Researcher: The target is a DUF937 domain-containing protein from an Actinomycetes bacterium. The site spans helices and their adjoining loops, and the binder is an antibody Fv.

Target sequence: MSAIDEVKQLIRDRDLSGITQKFRESGLDEQVSSWISKGENLPVVGDQIEKALGNDVVSGIAAKLGITTSQAADEIAQAVPEVVDELTPDGELPRTAS

Starting antibody: VH: QVQLQESGPGLVKPSETLSLTCTVSGGSISSSTDYWGWIRQPPGKGLEWIGSIYLPRITYYNPSLKSRVTISVDTSKNQFSLKMNSMTAADTAVYYCARRNFGHDNPKSGNFRSSPAYWGQGTLVTVSS VL: QSALTQPPSVSGAPGQRVAISCTGSSANIGRKSDVHWYQQLPRTAPKLLIYGDDDRPSGVPDRFSGSQSGTSASLVITGLQPEDEADYFCQSYDKSRKILVFGTGTKVTVL

Here is the predicted structure of the unmutated complex.
Amino acid sequence: MSAIDEVKQLIRDRDLSGITQKFRESGLDEQVSSWISKGENLPVVGDQIEKALGNDVVSGIAAKLGITTSQAADEIAQAVPEVVDELTPDGELPRTAS
Amino acid sequence: QVQLQESGPGLVKPSETLSLTCTVSGGSISSSTDYWGWIRQPPGKGLEWIGSIYLPRITYYNPSLKSRVTISVDTSKNQFSLKMNSMTAADTAVYYCARRNFGHDNPKSGNFRSSPAYWGQGTLVTVSS
Amino acid sequence: QSALTQPPSVSGAPGQRVAISCTGSSANIGRKSDVHWYQQLPRTAPKLLIYGDDDRPSGVPDRFSGSQSGTSASLVITGLQPEDEADYFCQSYDKSRKILVFGTGTKVTVL
């Protein structure tokens, strides 16, 4: 079980546009835009993950991975840009109406 | 216009540590959307990326070199540096410092795109016993 | 370590068109990564020629053009001139390994 798998599951549970909106609202608008658009992705760090997703989400993933909440935040920070990029192959959020 | 200039020794003995510095002028290293990095080119051969630093101090390294490379920044001097341990003859190359600015390629649209590398002049480092 | 594949050399007479291919993979060019092109004259640093697949910086003639499709990219030089004789490198980003990757390089010879 990996942080990538847990981030994919989180997005399945909470919708990609909803998750990216949480990041934008926490002050990471440029980072989200870089992950979606064509080109290289801006990184994030664990503190930013905890702010955007909240402790309940991060500690829940930490429990599944068998690691600390701080370690989970760091691993999620590595995984989120990659997962969002993979889920936006056309450089934009998928349409939700279909 | 931002300019980059490499400085350091041109000759290093085998097993010793290479230390290079890149001095940045015409702009500030402190930009939150810039990567500052090192690329090398053995004589007559292709380009190899060594690594980059993104502020706030996230570093990325070529996996083949990661165990012996450190990139660091001194923002007060507007400089960044390369340290490479355990040099061998295979490390003889021209070493370039480089800037990549991640920003909007059109200031009106807000589109975010990765930027290409902009290069210093390069400095030849020869590893010889 | 993977590199982007380029032909080792291409040639053309003055005024002709040459094309340089750059072949990558689903990990780099095929995964929304930009392709940049550099011209390297002998004993000089590489110089930006094309960025973002197809954009020219100020001062680069419009006879240089770039394109990208699938996992590959192409640089085209039309109206080939003697000063175009140089090495050309493509560059992209490998998103899975989080590394910059360069092409193997192409020497352009003007006959």
């Amino acid at each position: 079980m990996s942080a990538i798998d847990e981030v994919k599951q989180l997005i399945r549970d909470r919708d990609l546009s909803g998750i990216t909106q949480k990041f934008r609202e926490s002050g990471l608008d440029e980072q989200v835009s870089s992950w979606i658009s064509k080109g290289e992705n801006l990184p994030v760090v664990g503190d930013q993950i905890e702010k955007a997703l909240g402790n309940d989400v991060v500690s829940g993933i930490a429990a599944k991975l068998g690691i600390t909440t701080s370690q989970a935040a760091d691993e999620i920070a590595q995984a989120v840009p990659e997962v969002v990029d993979e889920l936006t192959p056309d450089g934009e959020l998928p349409r939700t109406a279909s | 216009q931002v300019q980059l200039q490499e400085s350091g020794p041109g000759l290093v003995k085998p097993s010793e540590t290479l230390s290079l510095t890149c001095t940045v002028s015409g702009g500030s290293i402190s930009s939150s959307t810039d990567y500052w990095g090192w690329i090398r080119q053995p004589p007559g051969k292709g380009l190899e990326w060594i690594g980059s630093i993104y502020l706030p101090r996230i570093t990325y390294y070529n996996p083949s070199l990661k165990s012996r490379v450190t990139i660091s920044v001194d923002t007060s001097k507007n400089q960044f540096s390369l340290k490479m341990n355990s040099m061998t003859a295979a490390d003889t190359a021209v070493y370039y410092c480089a800037r990549r600015n991640f920003g909007h390629d059109n200031p009106k649209s807000g589109n975010f795109r990765s930027s290409p590398a902009y290069w210093g002049q390069g400095t030849l480092v020869t590893v010889s016993s | 370590q993977s590199a982007l594949t380029q032909p080792p050399s291409v040639s053309g007479a003055p005024g002709q068109r040459v094309a340089i291919s750059c072949t990558g993979s689903s990990a780099n060019i095929g995964r929304k990564s930009d392709v940049h092109w550099y011209q390297q004259l002998p004993r000089t640093a590489p110089k930006l020629l094309i960025y973002g697949d197809d954009d020219r910086p100020s001062g680069v003639p419009d006879r240089f053009s770039g394109s990208q499709s699938g996992t590959s990219a192409s640089l085209v030089i039309t109206g080939l001139q003697p000063e175009d004789e140089a090495d050309y490198f493509c560059q992209s980003y490998d998103k899975s390994r989080k590394i910059l990757v360069f092409g193997t390089g192409t020497k352009v010879t003007v006959l």

Modeller: All structures and changes in binding here are predictions, not measurements. Numbering runs sequentially along each chain; H: and L: mark the heavy and light chains, and unprefixed residues are the target's. Each design is built on the incumbent, the best so far, and replaces it only by outperforming it.

Researcher: What does H:Y60S do? That tyrosine only grazes P43.

Modeller: It is predicted to be neutral. Serine makes no lasting contact, while H:R57 gains a salt bridge to D47 and L:K32 stops packing against K38. The peripheral ring seems dispensable.

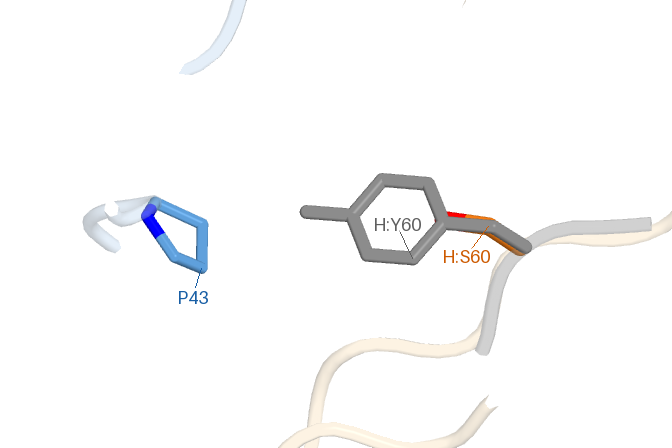
H:Y60S beside P43, with the old side chain gray, the new one orange and the target blue. Here and below, any dashes link polar atoms that lie close in one sampled model; a bond that most other predictions lack is treated as absent in the text.

Researcher: And H:S114D + L:S33A + L:S96A? H:S114 rests against E40; the other serines brush K38 and E82, respectively.

Modeller: Predicted affinity decreases, and no reliable pose emerges. Aspartate beside E40 could cause charge repulsion, though the alanines may also contribute.

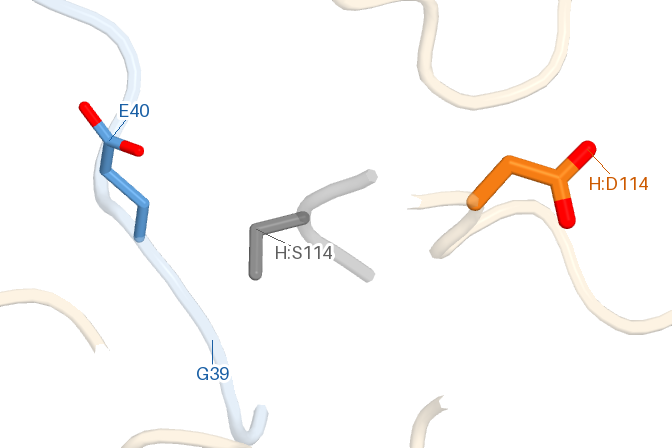
H:S114D near G39 and E40, with the variant overlaid on the earlier pose.

Researcher: H:Y54N + L:Y93R replaces one tyrosine lying against L42 and P43 and another against E40. What happens?

Modeller: The design underperforms in silico, with its placement uncertain. Arginine could in principle pair with E40, but losing aromatic packing at either position may cost more.

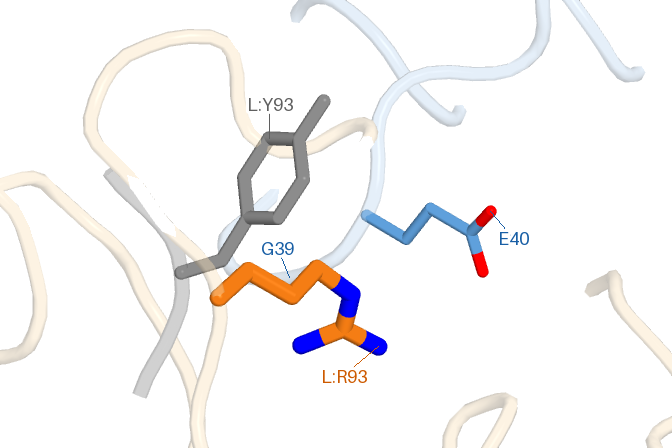
L:Y93R near G39 and E40.

Researcher: What about H:F112T? The phenylalanine contacts S34 and L42, and its backbone hydrogen-bonds to S37.

Modeller: Predicted binding is essentially unchanged. Threonine holds no persistent contact, so those interactions appear to add little in this background.

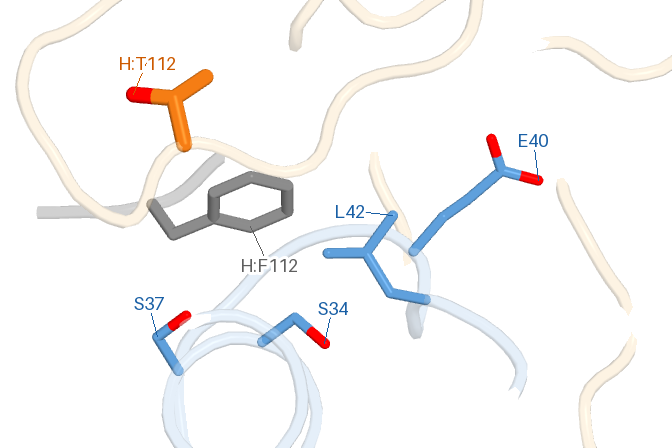
H:F112T with S34, S37, E40 and L42.

Researcher: Consider L:K32R + L:D53E. L:K32 hydrogen-bonds to the backbones of W35, I36, G39, D85 and T88, salt-bridges D85, and lies against K38 and P89. L:D53 pairs with K38.

Modeller: Predicted binding is weaker. Arginine keeps only the G39 backbone bond and D85 bridge, and glutamate loses K38. Both charges are preserved, so geometry probably matters: lysine's compact ammonium group may fit among backbone carbonyls where a broad guanidinium cannot.

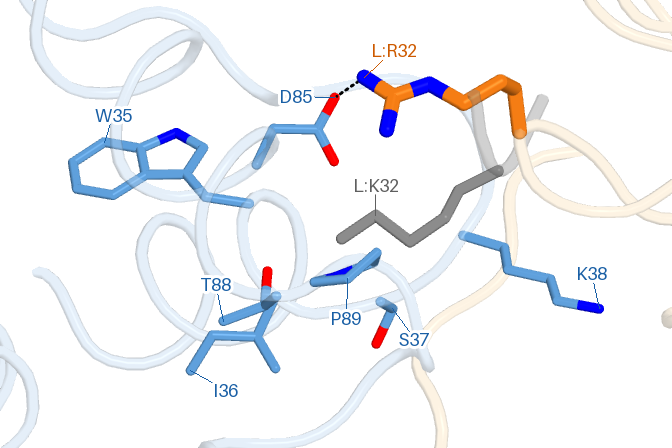
L:K32R among W35, I36, K38, D85 and T88.

Researcher: In H:R57E + H:N111H, neither original residue touches the target consistently. How does it fare?

Modeller: It outperforms in silico and becomes the incumbent. H:H111 packs against K38, H:G110 gains a backbone bond with K38, and H:F112 reaches E30 and S33. CDR-H3 may sit more snugly, although H:E57, still without stable contacts, could contribute indirectly.

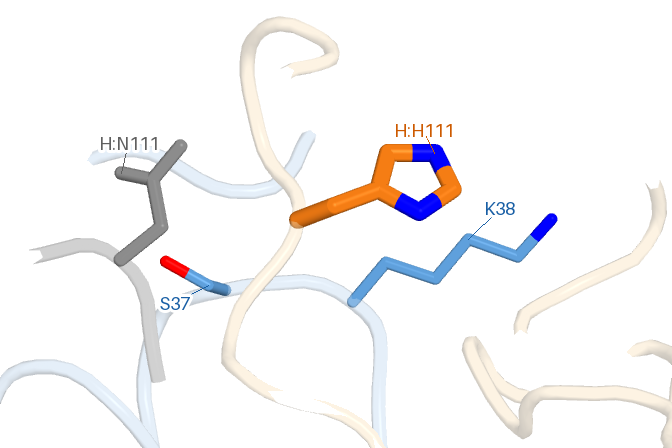
H:N111H near S37 and K38, with the old binder overlaid on the new pose.

Researcher: What of L:K95Y? This lysine packs and salt-bridges with D85 and hydrogen-bonds to the G39 backbone.

Modeller: Predicted affinity decreases sharply, leaving no dependable pose. Tyrosine cannot supply a positive charge for D85, and its ring may crowd the site.

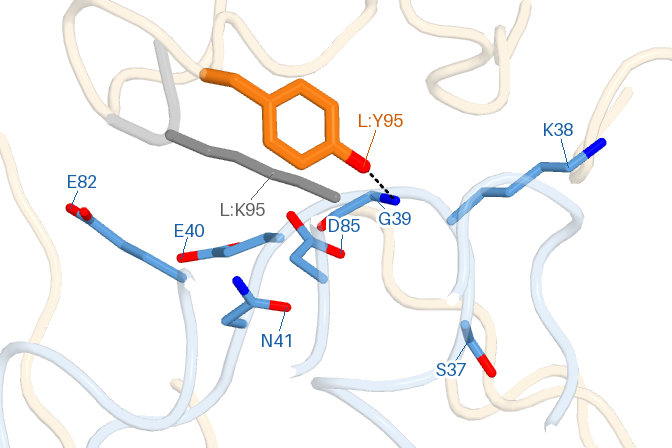
L:K95Y with G39, E40, E82 and D85.

Researcher: And H:Y54L + H:H111W + L:K32H? H:Y54 touches P43, H:H111 touches K38, and L:K32 holds its hydrogen-bond network around D85.

Modeller: The combination is predicted to be deleterious. Leucine retains P43, tryptophan moves to S33, and L:H32 keeps only the G39 backbone bond. Short, mostly uncharged histidine probably cannot replace lysine, but CDR-H3 also loses polar contacts with E30, K38 and E40.

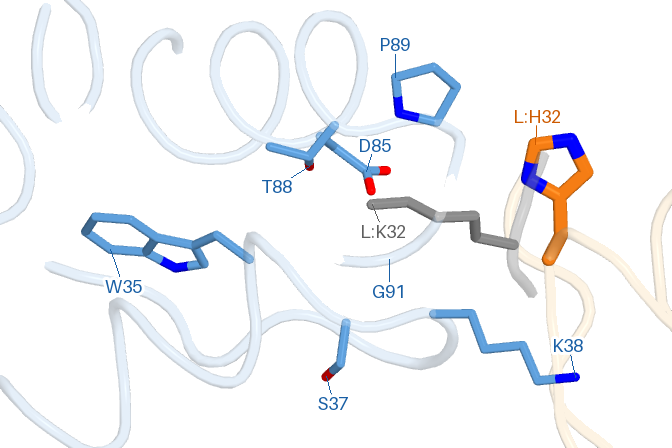
L:K32H among W35, K38, D85, T88 and P89.

Researcher: H:Y54R + L:K32W + L:D34M changes that same tyrosine and lysine, plus an aspartate skimming K38 and G39. The result?

Modeller: Predicted binding is much weaker, and the antibody shifts position. Arginine contacts L42 instead of P43, and methionine grazes K38. Tryptophan leans on D85 and keeps the G39 backbone bond, but lacks lysine's side-chain bonds, plausibly part of the cost.

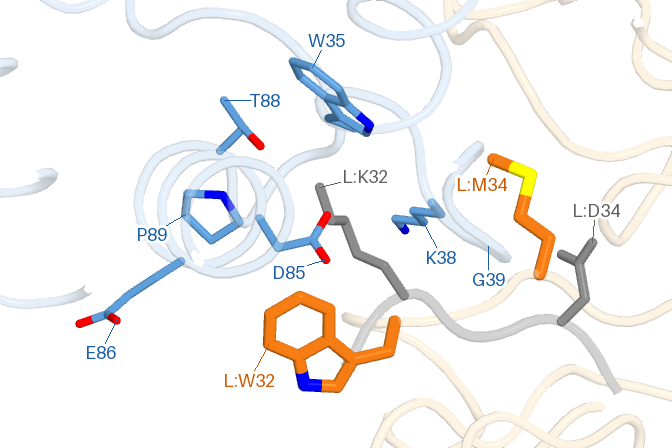
L:K32W + L:D34M near W35, K38, G39, D85 and T88.

Researcher: What about H:F112P + H:R113Y? H:F112 now contacts E30, S33, S34 and L42 and shares a backbone bond with K38; H:R113 salt-bridges E30.

Modeller: This pair underperforms in silico. Neither replacement stays in contact, and H:G110 and H:S115 lose their bonds to K38 and E40. Since threonine was tolerated earlier, proline's backbone constraint or the missing salt bridge seems a likelier cause than losing the ring.

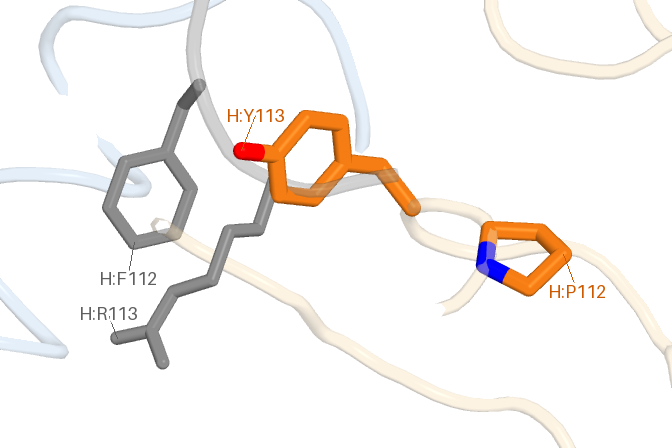
H:F112P + H:R113Y, with the old binder overlaid on the new pose and no target residue near enough to draw.

Researcher: L:R31K changes an arginine that salt-bridges E82. What follows?

Modeller: Predicted affinity increases, making this the incumbent. Lysine only brushes K38 and P89. Elsewhere H:T33 meets E30, H:S114 bonds to E40 and L:D34 meets K38, while CDR-H3 gives up contacts with K38 and E30. This exchange does not clearly explain the gain.

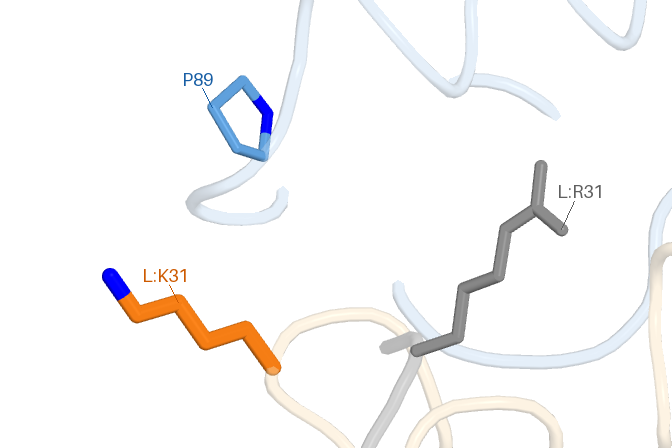
L:R31K near P89, with the old binder overlaid on the new pose.

Researcher: And H:S32G, where serine lightly touches Q31 and L42?

Modeller: The prediction is neutral, so serine stays. Glycine makes no lasting contact; H:Y35 loses its bond to N41 and L:K32 its packing against K38, apparently at little cost.

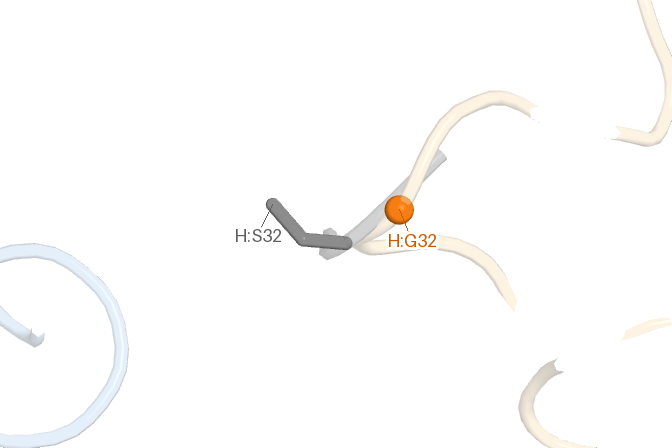
H:S32G, with no target residue near enough to draw.

Researcher: How does L:K95Y fare on this incumbent? The lysine still bonds with G39 and D85 and now packs against both.

Modeller: It is predicted to be strongly deleterious again, with no trustworthy pose. The same result in both backgrounds suggests that the lysine's charge and hydrogen bond anchor the interface.

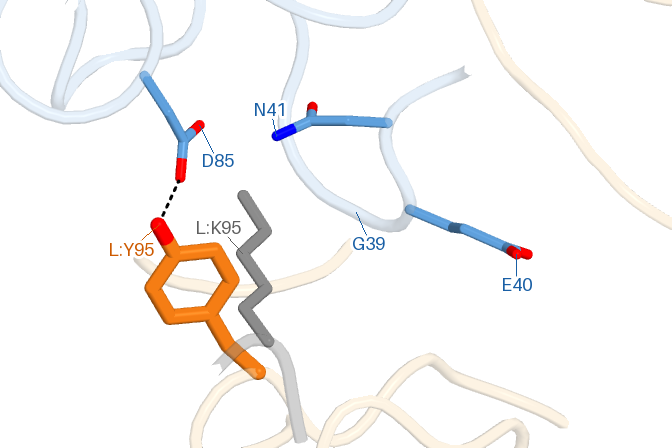
L:K95Y with G39, E40, N41 and D85.

Researcher: Consider H:S32L + H:H104Y + L:S33G. H:S32 grazes Q31 and L42, H:H104 has no stable partner, and L:S33 skims K38 and G39.

Modeller: Predicted binding is stronger, and this design becomes the incumbent. Leucine and glycine make only glancing contacts, and tyrosine none that persist. L:Q68 gains a hydrogen bond to K38, and H:S115 replaces H:S114 in bonding to E40. The benefit may come from loop adjustments, with no single mutation clearly responsible.

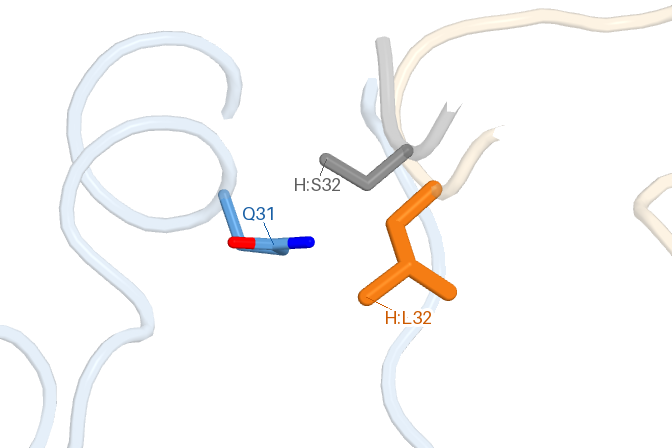
H:S32L beside Q31.

Researcher: What does H:R100K do? The arginine forms a salt bridge with E40.

Modeller: Predicted affinity decreases, although lysine keeps the bridge. Some contacts appear elsewhere, but H:S115 loses E40 and H:F102 loses N41. Arginine's wider hydrogen-bonding group may organize this region better.

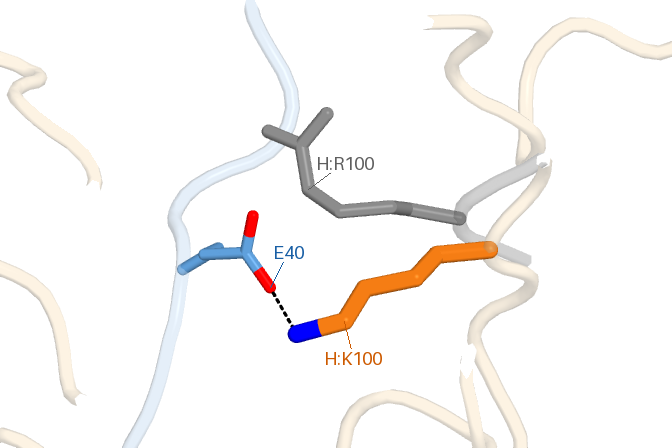
H:R100K beside E40.

Researcher: And H:F102Y + H:G110D + H:F112L? H:F102 nestles against S34, E40, N41 and L42; H:G110 brushes S37, to which the H:F112 backbone bonds.

Modeller: It underperforms in silico. Tyrosine hydrogen-bonds to S33, S34 and S37 but leaves E40 and N41, while the other replacements lose touch with the target. The new bonds may not repay burying a hydroxyl, or losing glycine may strain the loop.

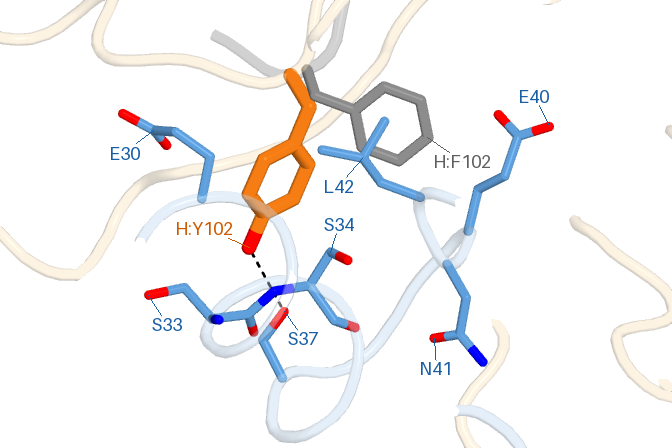
H:F102Y among S33, S34, S37, E40, N41 and L42.

Researcher: What about H:Y54L alone? The tyrosine currently covers L42 and P43.

Modeller: Predicted binding is far weaker. Leucine retains only P43, and the contacts of H:F102 with N41 and H:S115 with E40 disappear. Hydrophobicity alone seems insufficient; the broad ring probably helps seat this target loop.

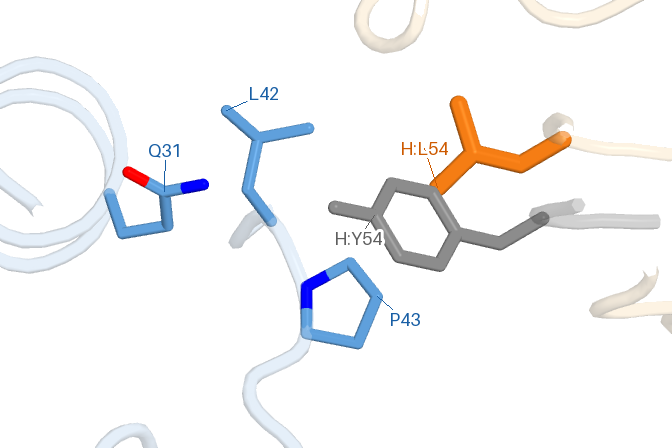
H:Y54L with Q31, L42 and P43.

Researcher: Which design is best overall?

Modeller: The one carrying H:S32L + H:R57E + H:H104Y + H:N111H + L:R31K + L:S33G. Its predicted binding is much stronger than the starting antibody's, and its interface is modelled with confidence.

Final sequence: VH: QVQLQESGPGLVKPSETLSLTCTVSGGSISSLTDYWGWIRQPPGKGLEWIGSIYLPEITYYNPSLKSRVTISVDTSKNQFSLKMNSMTAADTAVYYCARRNFGYDNPKSGHFRSSPAYWGQGTLVTVSS VL: QSALTQPPSVSGAPGQRVAISCTGSSANIGKKGDVHWYQQLPRTAPKLLIYGDDDRPSGVPDRFSGSQSGTSASLVITGLQPEDEADYFCQSYDKSRKILVFGTGTKVTVL

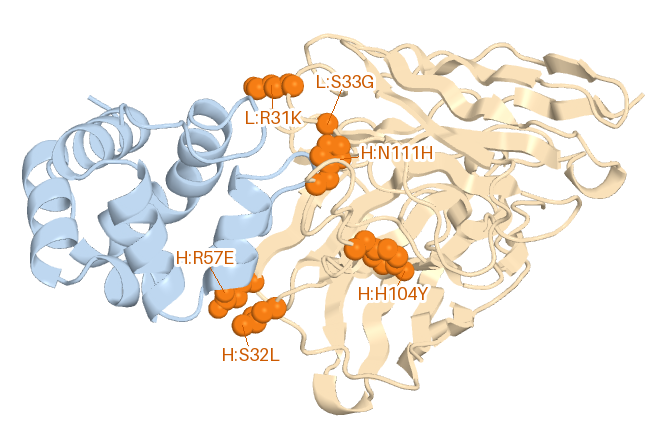
The whole final complex, with the target pale blue, the binder pale orange and side chains differing from the start as orange spheres.

Researcher: So what does this target want from a binder?

Modeller: The predictions favor a grip on the loop from S37 to P43 and on nearby D85. On the light chain, that means lysines: L:K32 among the backbone carbonyls, and L:K95 between G39 and D85. L:D34, L:D53 and L:Q68 give K38 acidic or polar partners.

On the heavy chain, they favor arginine at H:R100 against E40 and an aromatic ring at H:Y54 across L42 and P43. H:Y35, H:F102 and the light chain's L:Y93 add aromatic packing, though their individual worth is not isolated.

The predicted gains come from mutations around the edge that leave this core in place. The predictions argue against tyrosine at L:K95 or leucine at H:Y54 and, less certainly, against aspartate beside E40 or proline at H:F112. They also discourage swapping lysine and arginine within the core, where shape appears to matter alongside charge.